Target, a bacterial transcriptional regulator of the XRE family: MDEGAILQELGTRIRAQRKRIGLTQEALALVANVDRSYYGAVERGERNVTFTVLCRLCIALRCDVAALTEALPPGE

Starting design, a 73-residue minibinder: SIEELKERLRRKLREEGGAMSEEGKRVMRELMRALGMPRLAELLEMAERRDPEQRRRAIEALARNLIEQAEAQ

Folding the sequences together gives this model.
């Protein structure tokens, strides 16, 4: 299992969702009560996001944790 | 107009910061609608539920975000 690839894909999906709704990283981090530096690293796939942070982000992004993590880890 | 709403919001942000009055928040919501970004109104509601210090910072960040979006028009 390639943990780095999984984190990069999740971060890419989070970034895409944020951009789709028109938010800056700063605005999203503050609304979701997430540290700005930590959030930036999550988007880049450089941080193993905690489940509770992922939940707070999904609430702010108005998306499902299940939808965001679909096919992660990838099957065969 | 988007330009008029943007300038009104810029003024409100300068005067009130994140302790934004209900008038300032109405300007934010109008600008969100004018930009085709109604989902941001939900984020304003989330920001208002934070404790006072975090609420102020979140509202400031959302207001700046809106101004940046309006400038991109």
């Amino acid at each position: 299992m390639d943990e780095g690839a999984i984190l990069q894909e999740l971060g890419t999906r989070i970034r895409a969702q944020r951009k789709r709704i028109g938010l800056t990283q700063e605005a999203l981090a503050l609304v979701a009560n997430v540290d700005r530096s930590y959030y930036g690293a999550v988007e880049r796939g450089e941080r193993n996001v905690t489940f509770t942070v992922l939940c707070r982000l999904c609430i702010a992004l108005r998306c499902d944790v299940a939808a965001l993590t679909e096919a992660l880890p990838p099957g065969e | 107009s988007i330009e008029e709403l943007k300038e009104r919001l810029r003024r409100k942000l300068r005067e009130e910061g994140g302790a934004m009055s209900e008038e300032g928040k109405r300007v934010m919501r109008e600008l969100m609608r004018a930009l085709g970004m109604p989902r941001l109104a939900e984020l304003l509601e989330m920001a208002e539920r934070r404790d006072p210090e975090q609420r102020r910072r979140a509202i400031e960040a959302l207001a700046r975000n809106l101004i940046e979006q309006a400038e991109a028009q």

The site on the target ran from I21 to N33 and also took in I59, A60 and R62. Its nonpolar part, around target L23, L30, V31, I59 and A60, was covered by L40, L43 and M46 of binder helix 3 and by R57, A58 and L62 of helix 4. Farther along helix 4, binder N65 and Q69 hydrogen-bonded to the target loop spanning G22 to T24. All structures and effects on binding described here were computed with a model, and none was measured.

The first step changed the binder from R to I at position 57 and from N to D at position 65, and was strongly disfavored by the calculation. R57 had rested on target L30, while N65 had hydrogen-bonded to the backbone of target G22 and T24 and to the T24 side chain. The variant could not be placed reliably, and the start remained the running best.

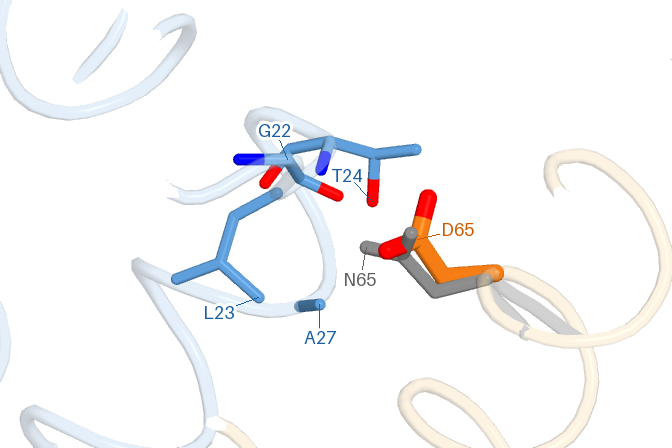
N to D at position 65, overlaid on the earlier pose, with the old side chain gray, the new one orange and target G22, L23, T24 and A27 blue. These views use one predicted model apiece and draw its polar contacts as dashes; the text follows the consensus of the predictions, so the two can differ.

A to F at position 58, with E to T at position 68, gave a much poorer predicted binder. A58 had sat against target L30, and E68 had only grazed target T24. No dependable complex emerged, perhaps because a phenyl ring needed more room than the alanine left, though the substitutions were not separated.

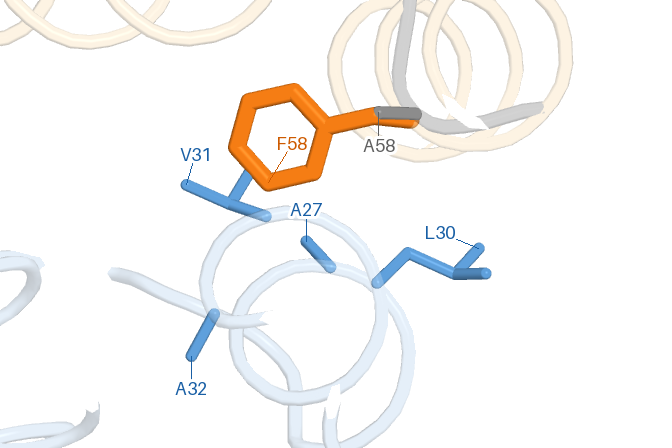
A to F at position 58, overlaid on the earlier pose, near target A27, L30, V31 and A32.

With R to H at position 39, the design was predicted to bind far better and became the running best. Arginine had simply leaned on target I21. Histidine kept that contact, added a hydrogen bond to the I21 backbone and lay against target R62, although binder L43 lost touch with target A60. The new bond probably helped, as may the removal of a positive charge near target R62.

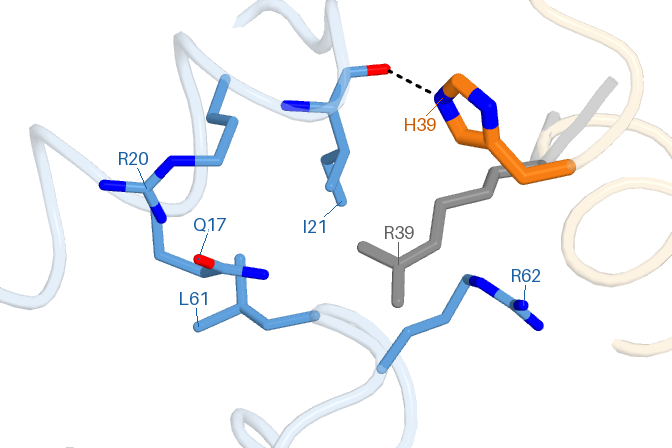
R to H at position 39, with target Q17, R20, I21, L61 and R62.

M to R at position 37 was predicted to bind far worse. This loop methionine had only brushed target G22, yet with arginine the model found no convincing binding mode. So slight a contact did not explain the size of the loss.

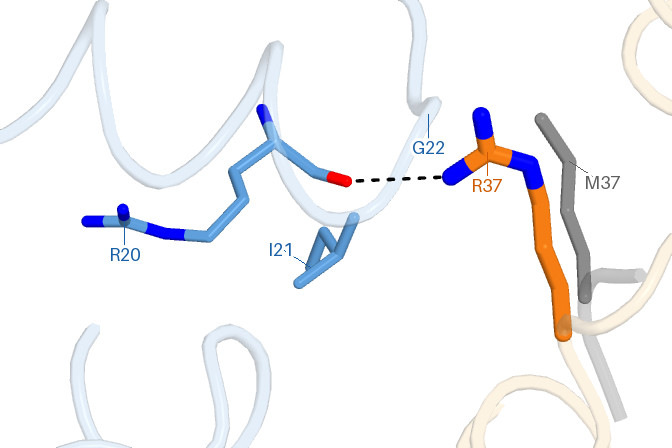
M to R at position 37, beside target R20, I21 and G22.

The next step paired H to I at position 39 with R to H at position 64, and the calculation disfavored it. Isoleucine still touched target I21 and R62, but its hydrocarbon side chain could not keep the hydrogen bond to the I21 backbone. H64 gave up the salt bridge that R64 had made with target E26. Either loss could have mattered, and added packing by binder M37 and L43 did not compensate.

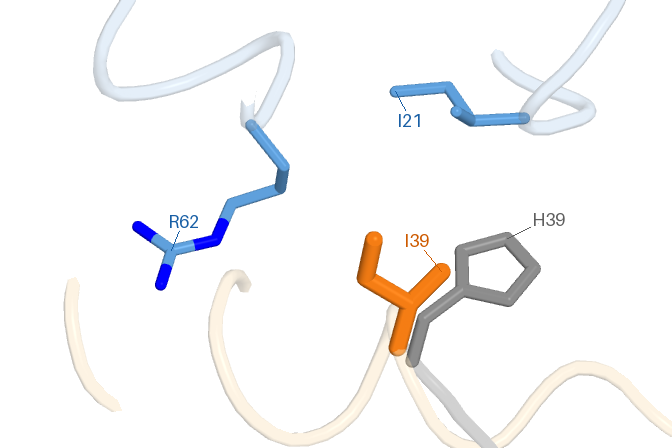
H to I at position 39, with target I21 and R62.

M to R at position 46 yielded a poorer predicted binder. Methionine had covered target V31, I59 and A60, whereas arginine scarcely reached I59. Nearby, binder R50 shifted from target N33 to V31, and binder A58 left target L30. A charged group was probably a poor match for this nonpolar patch.

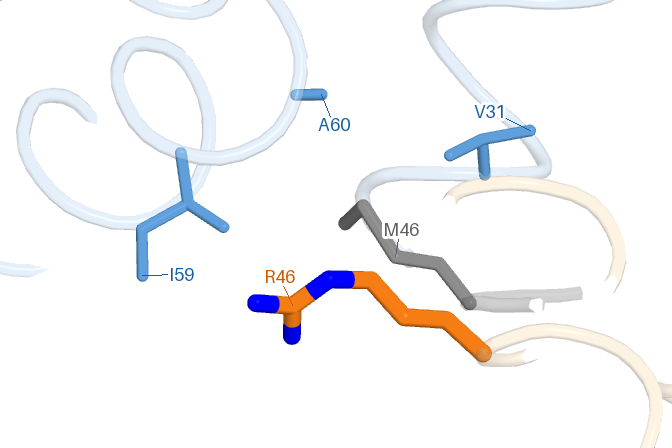
M to R at position 46, facing target V31, I59 and A60.

Combining E to K at position 42 with L to E at position 43 was heavily disfavored by the calculation. E42 had formed a salt bridge with target R62, and L43 had nestled against target L23 and V31. The variant had no trustworthy placement. Lysine may have repelled the target arginine, and glutamate would have been costly to bury among nonpolar side chains.

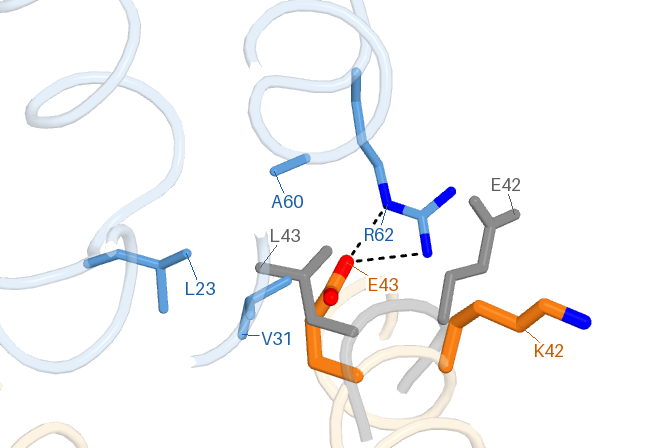
E to K at position 42 and L to E at position 43, with target L23, V31, A60 and R62.

R to Y at position 50, together with E to I at position 68, made a better predicted binder, and both joined H39 in the running best. R50 had hydrogen-bonded to target N33 and the L30 backbone. Tyrosine bonded instead to the target V31 backbone and lay against V31 and N33, while I68, like the glutamate, only skimmed target T24. Binder Q54 gained a bond to the target L30 backbone and contact with N33, and binder L43 regained target A60, though binder A58 and N65 lost some packing. The contacts suggested tyrosine as the main contributor, but no variant isolated it.

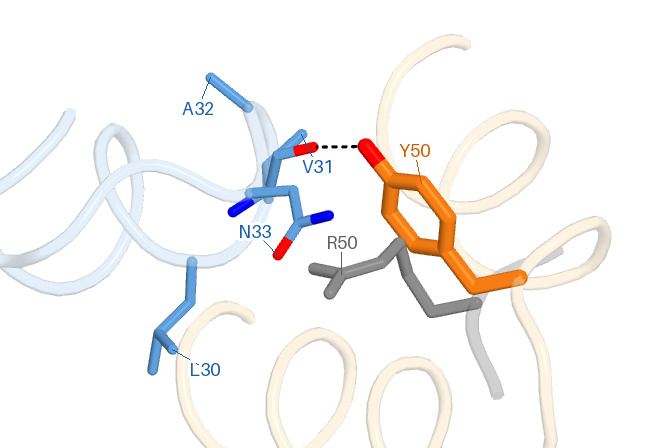
R to Y at position 50, alongside target L30, V31, A32 and N33.

A design carrying R to F at position 57 and Q to Y at position 69 was predicted to bind much worse. R57 had lain on target L30, and Q69 had hydrogen-bonded to the target G22 backbone. With both rings present, the binder's position was too uncertain to show which was responsible.

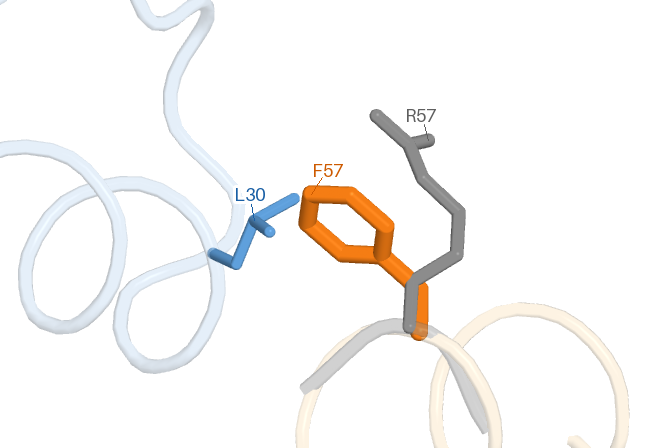
R to F at position 57, overlaid on the earlier pose, near target L30.

Q to M at position 69 was strongly disfavored by the calculation. Methionine still touched target G22 but made no hydrogen bond to its backbone. Binder H39 also lost its bond to target I21, and binder L40 and A61 lost contact with target L23 and E26, respectively. Since the two side chains are similar in size, the glutamine amide was probably what secured this end of the interface.

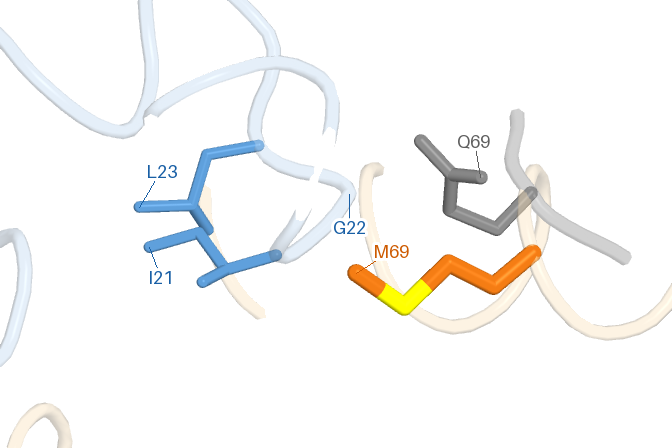
Q to M at position 69, with target I21, G22 and L23.

R to K at position 57, with R to H at position 64, left predicted binding about the same, and neither was kept. Lysine rested on target L30 as arginine had, while H64 again lacked the salt bridge to target E26. That bridge therefore seemed dispensable, which pointed to position 39 as the likelier cause of the loss when H64 was paired with I39.

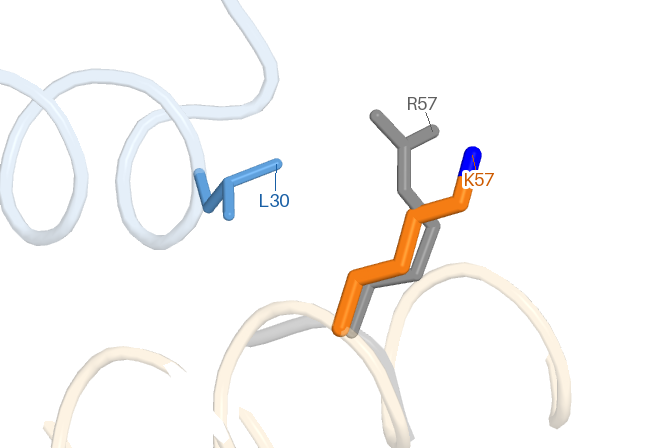
R to K at position 57, next to target L30.

N to D at position 65, this time alone, produced a far poorer predicted binder. Asparagine had hydrogen-bonded to target G22 and T24 while touching L23 and A27, and the aspartate variant could not be docked with confidence. Aspartate has almost the same shape but is charged and cannot donate a side-chain hydrogen bond, so it probably suited the loop's backbone carbonyls badly. This substitution could have accounted for the first step's result by itself.

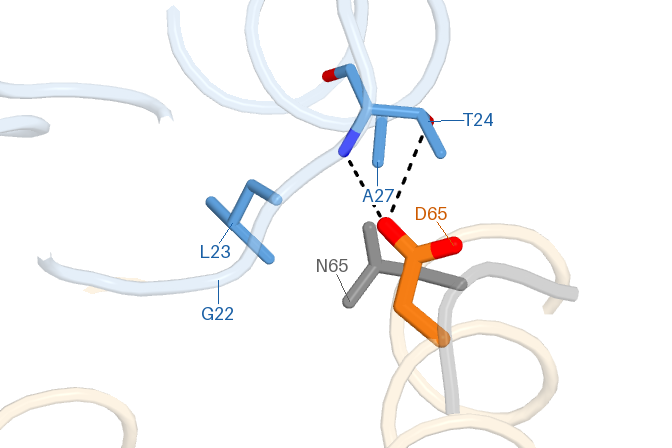
N to D at position 65, with target G22, L23, T24 and A27.

After Q to E at position 69, the design was predicted to bind far worse. The hydrogen bond to target G22 gave way to a glancing contact, and binder M46 lost target A60. As with methionine here, the result suggested a need for a hydrogen-bond donor.

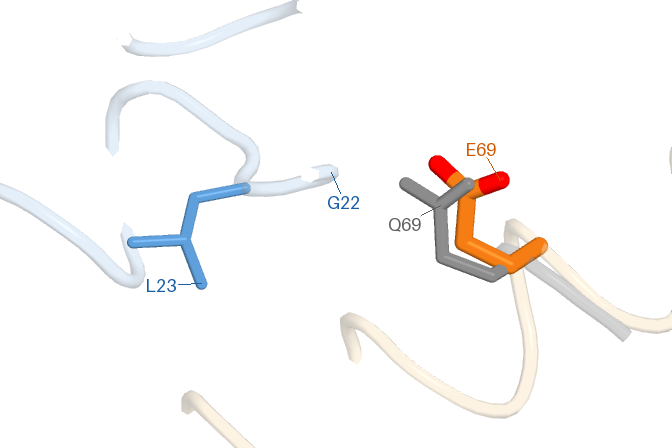
Q to E at position 69, near target G22 and L23.

E to L at position 42 was neither favored nor disfavored by the calculation, and the running best kept glutamate. Leucine replaced the salt bridge to target R62 with packing against the same residue. Either the charge pair added little or the new contact offset its loss.

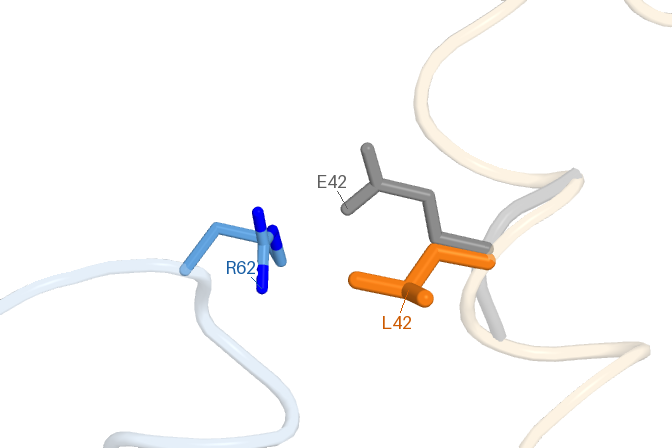
E to L at position 42, beside target R62.

R to V at position 57 and A to V at position 58 together gave a much poorer predicted binder. The valines kept the respective contacts with target L30 and V31, but binder L43 and Y50 lost their packing against target V31, and binder M46 left target A60. Valine branches close to the backbone and suits helices poorly, so the pair may have disturbed how helix 4 sat.

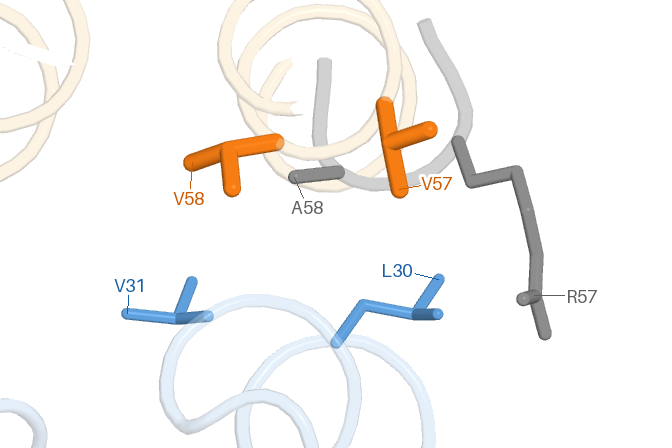
R to V at position 57 and A to V at position 58, with target L30 and V31.

M to S at position 37, with H to V at position 39, was sharply disfavored by the calculation. In the running best, M37 lay against target G22 and H39 bonded to the target I21 backbone. The variant's binding mode was unresolved. Valine could not have supplied that side-chain bond, but the shorter serine may also have contributed.

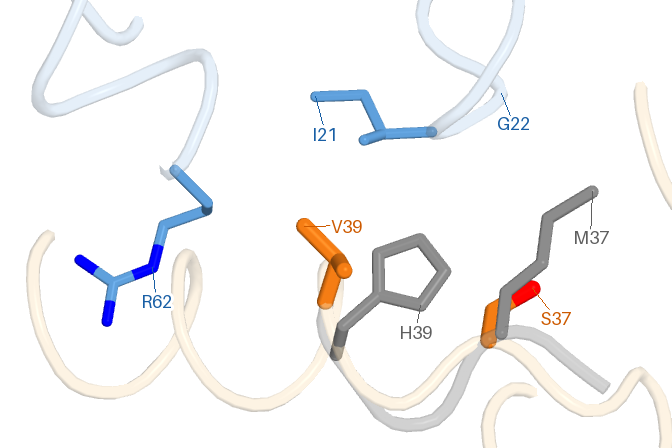
M to S at position 37 and H to V at position 39, with target I21, G22 and R62.

The pairing of H to E at position 39 and L to F at position 62 was predicted to bind far worse. It removed the histidine bonded to target I21 and enlarged binder L62, which had fitted against target V31. No reliable complex was obtained, leaving a lost bond and crowding as plausible causes.

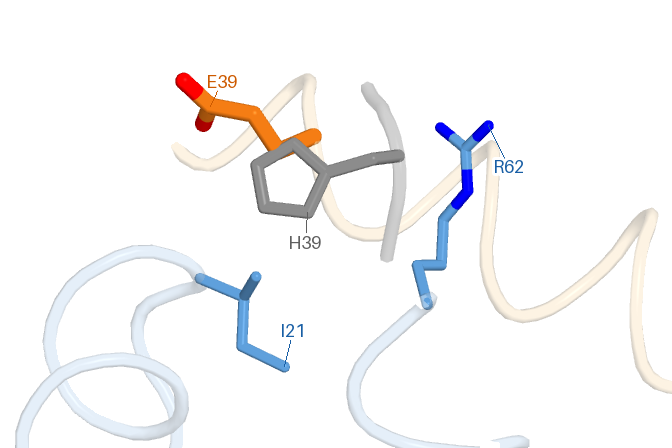
H to E at position 39, near target I21 and R62.

Y to M at position 50, with A to I at position 58, resulted in a far poorer predicted binder. Tyrosine's hydrogen bond and packing around target V31 and N33 vanished, and methionine made no lasting contact. I58 touched target L30 where alanine had touched V31, while binder L43 lost target A60 and binder M46 lost both I59 and A60. Either substitution may have loosened the nonpolar core.

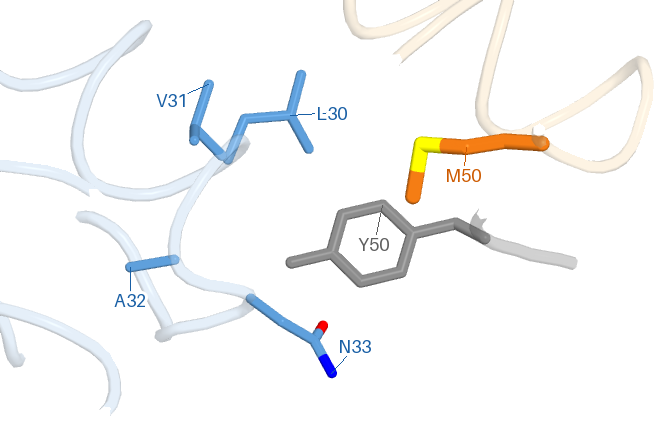
Y to M at position 50, with target L30, V31, A32 and N33.

The best design overall carried H39, Y50 and I68, had a confidently modelled interface and was predicted to bind far better than the start.

Its sequence: SIEELKERLRRKLREEGGAMSEEGKRVMRELMRALGMPHLAELLEMAERYDPEQRRRAIEALARNLIIQAEAQ

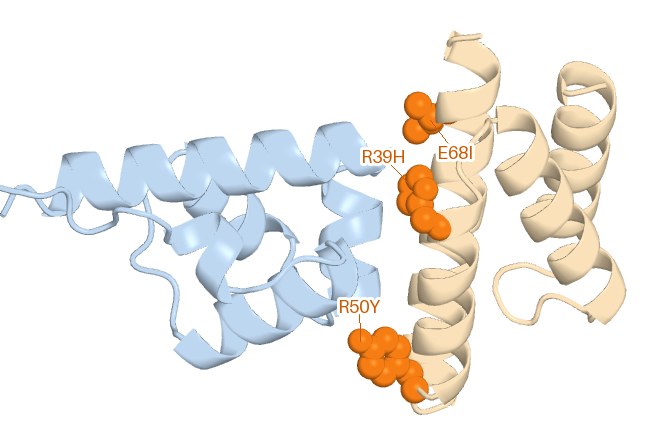
The whole final complex, with the target pale blue, the binder pale orange and side chains that differ from the start as orange spheres.

Against this target, the predictions favored a nonpolar core flanked by hydrogen bonds to the target backbone. Binder L40, L43, M46 and L62 supplied the core, covering target L23, V31, I59 and A60. On one side, target I21 to T24 was best met by side chains able to donate hydrogen bonds: histidine at binder position 39, asparagine at 65 and glutamine at 69. On the other, the favored design set binder Y50 and Q54 against target L30, V31 and N33, although tyrosine was only ever changed alongside another residue. The salt bridges from binder positions 42 and 64 appeared replaceable, and position 57 accepted lysine, another long, flexible side chain.

The clearest things to avoid in the binder, according to the predictions, were acids at 65 or 69, methionine at 69, and arginine at 37 or 46. Paired substitutions also argued, less directly, for keeping alanine at 58 and against a charge at 43 or an aromatic ring at 62.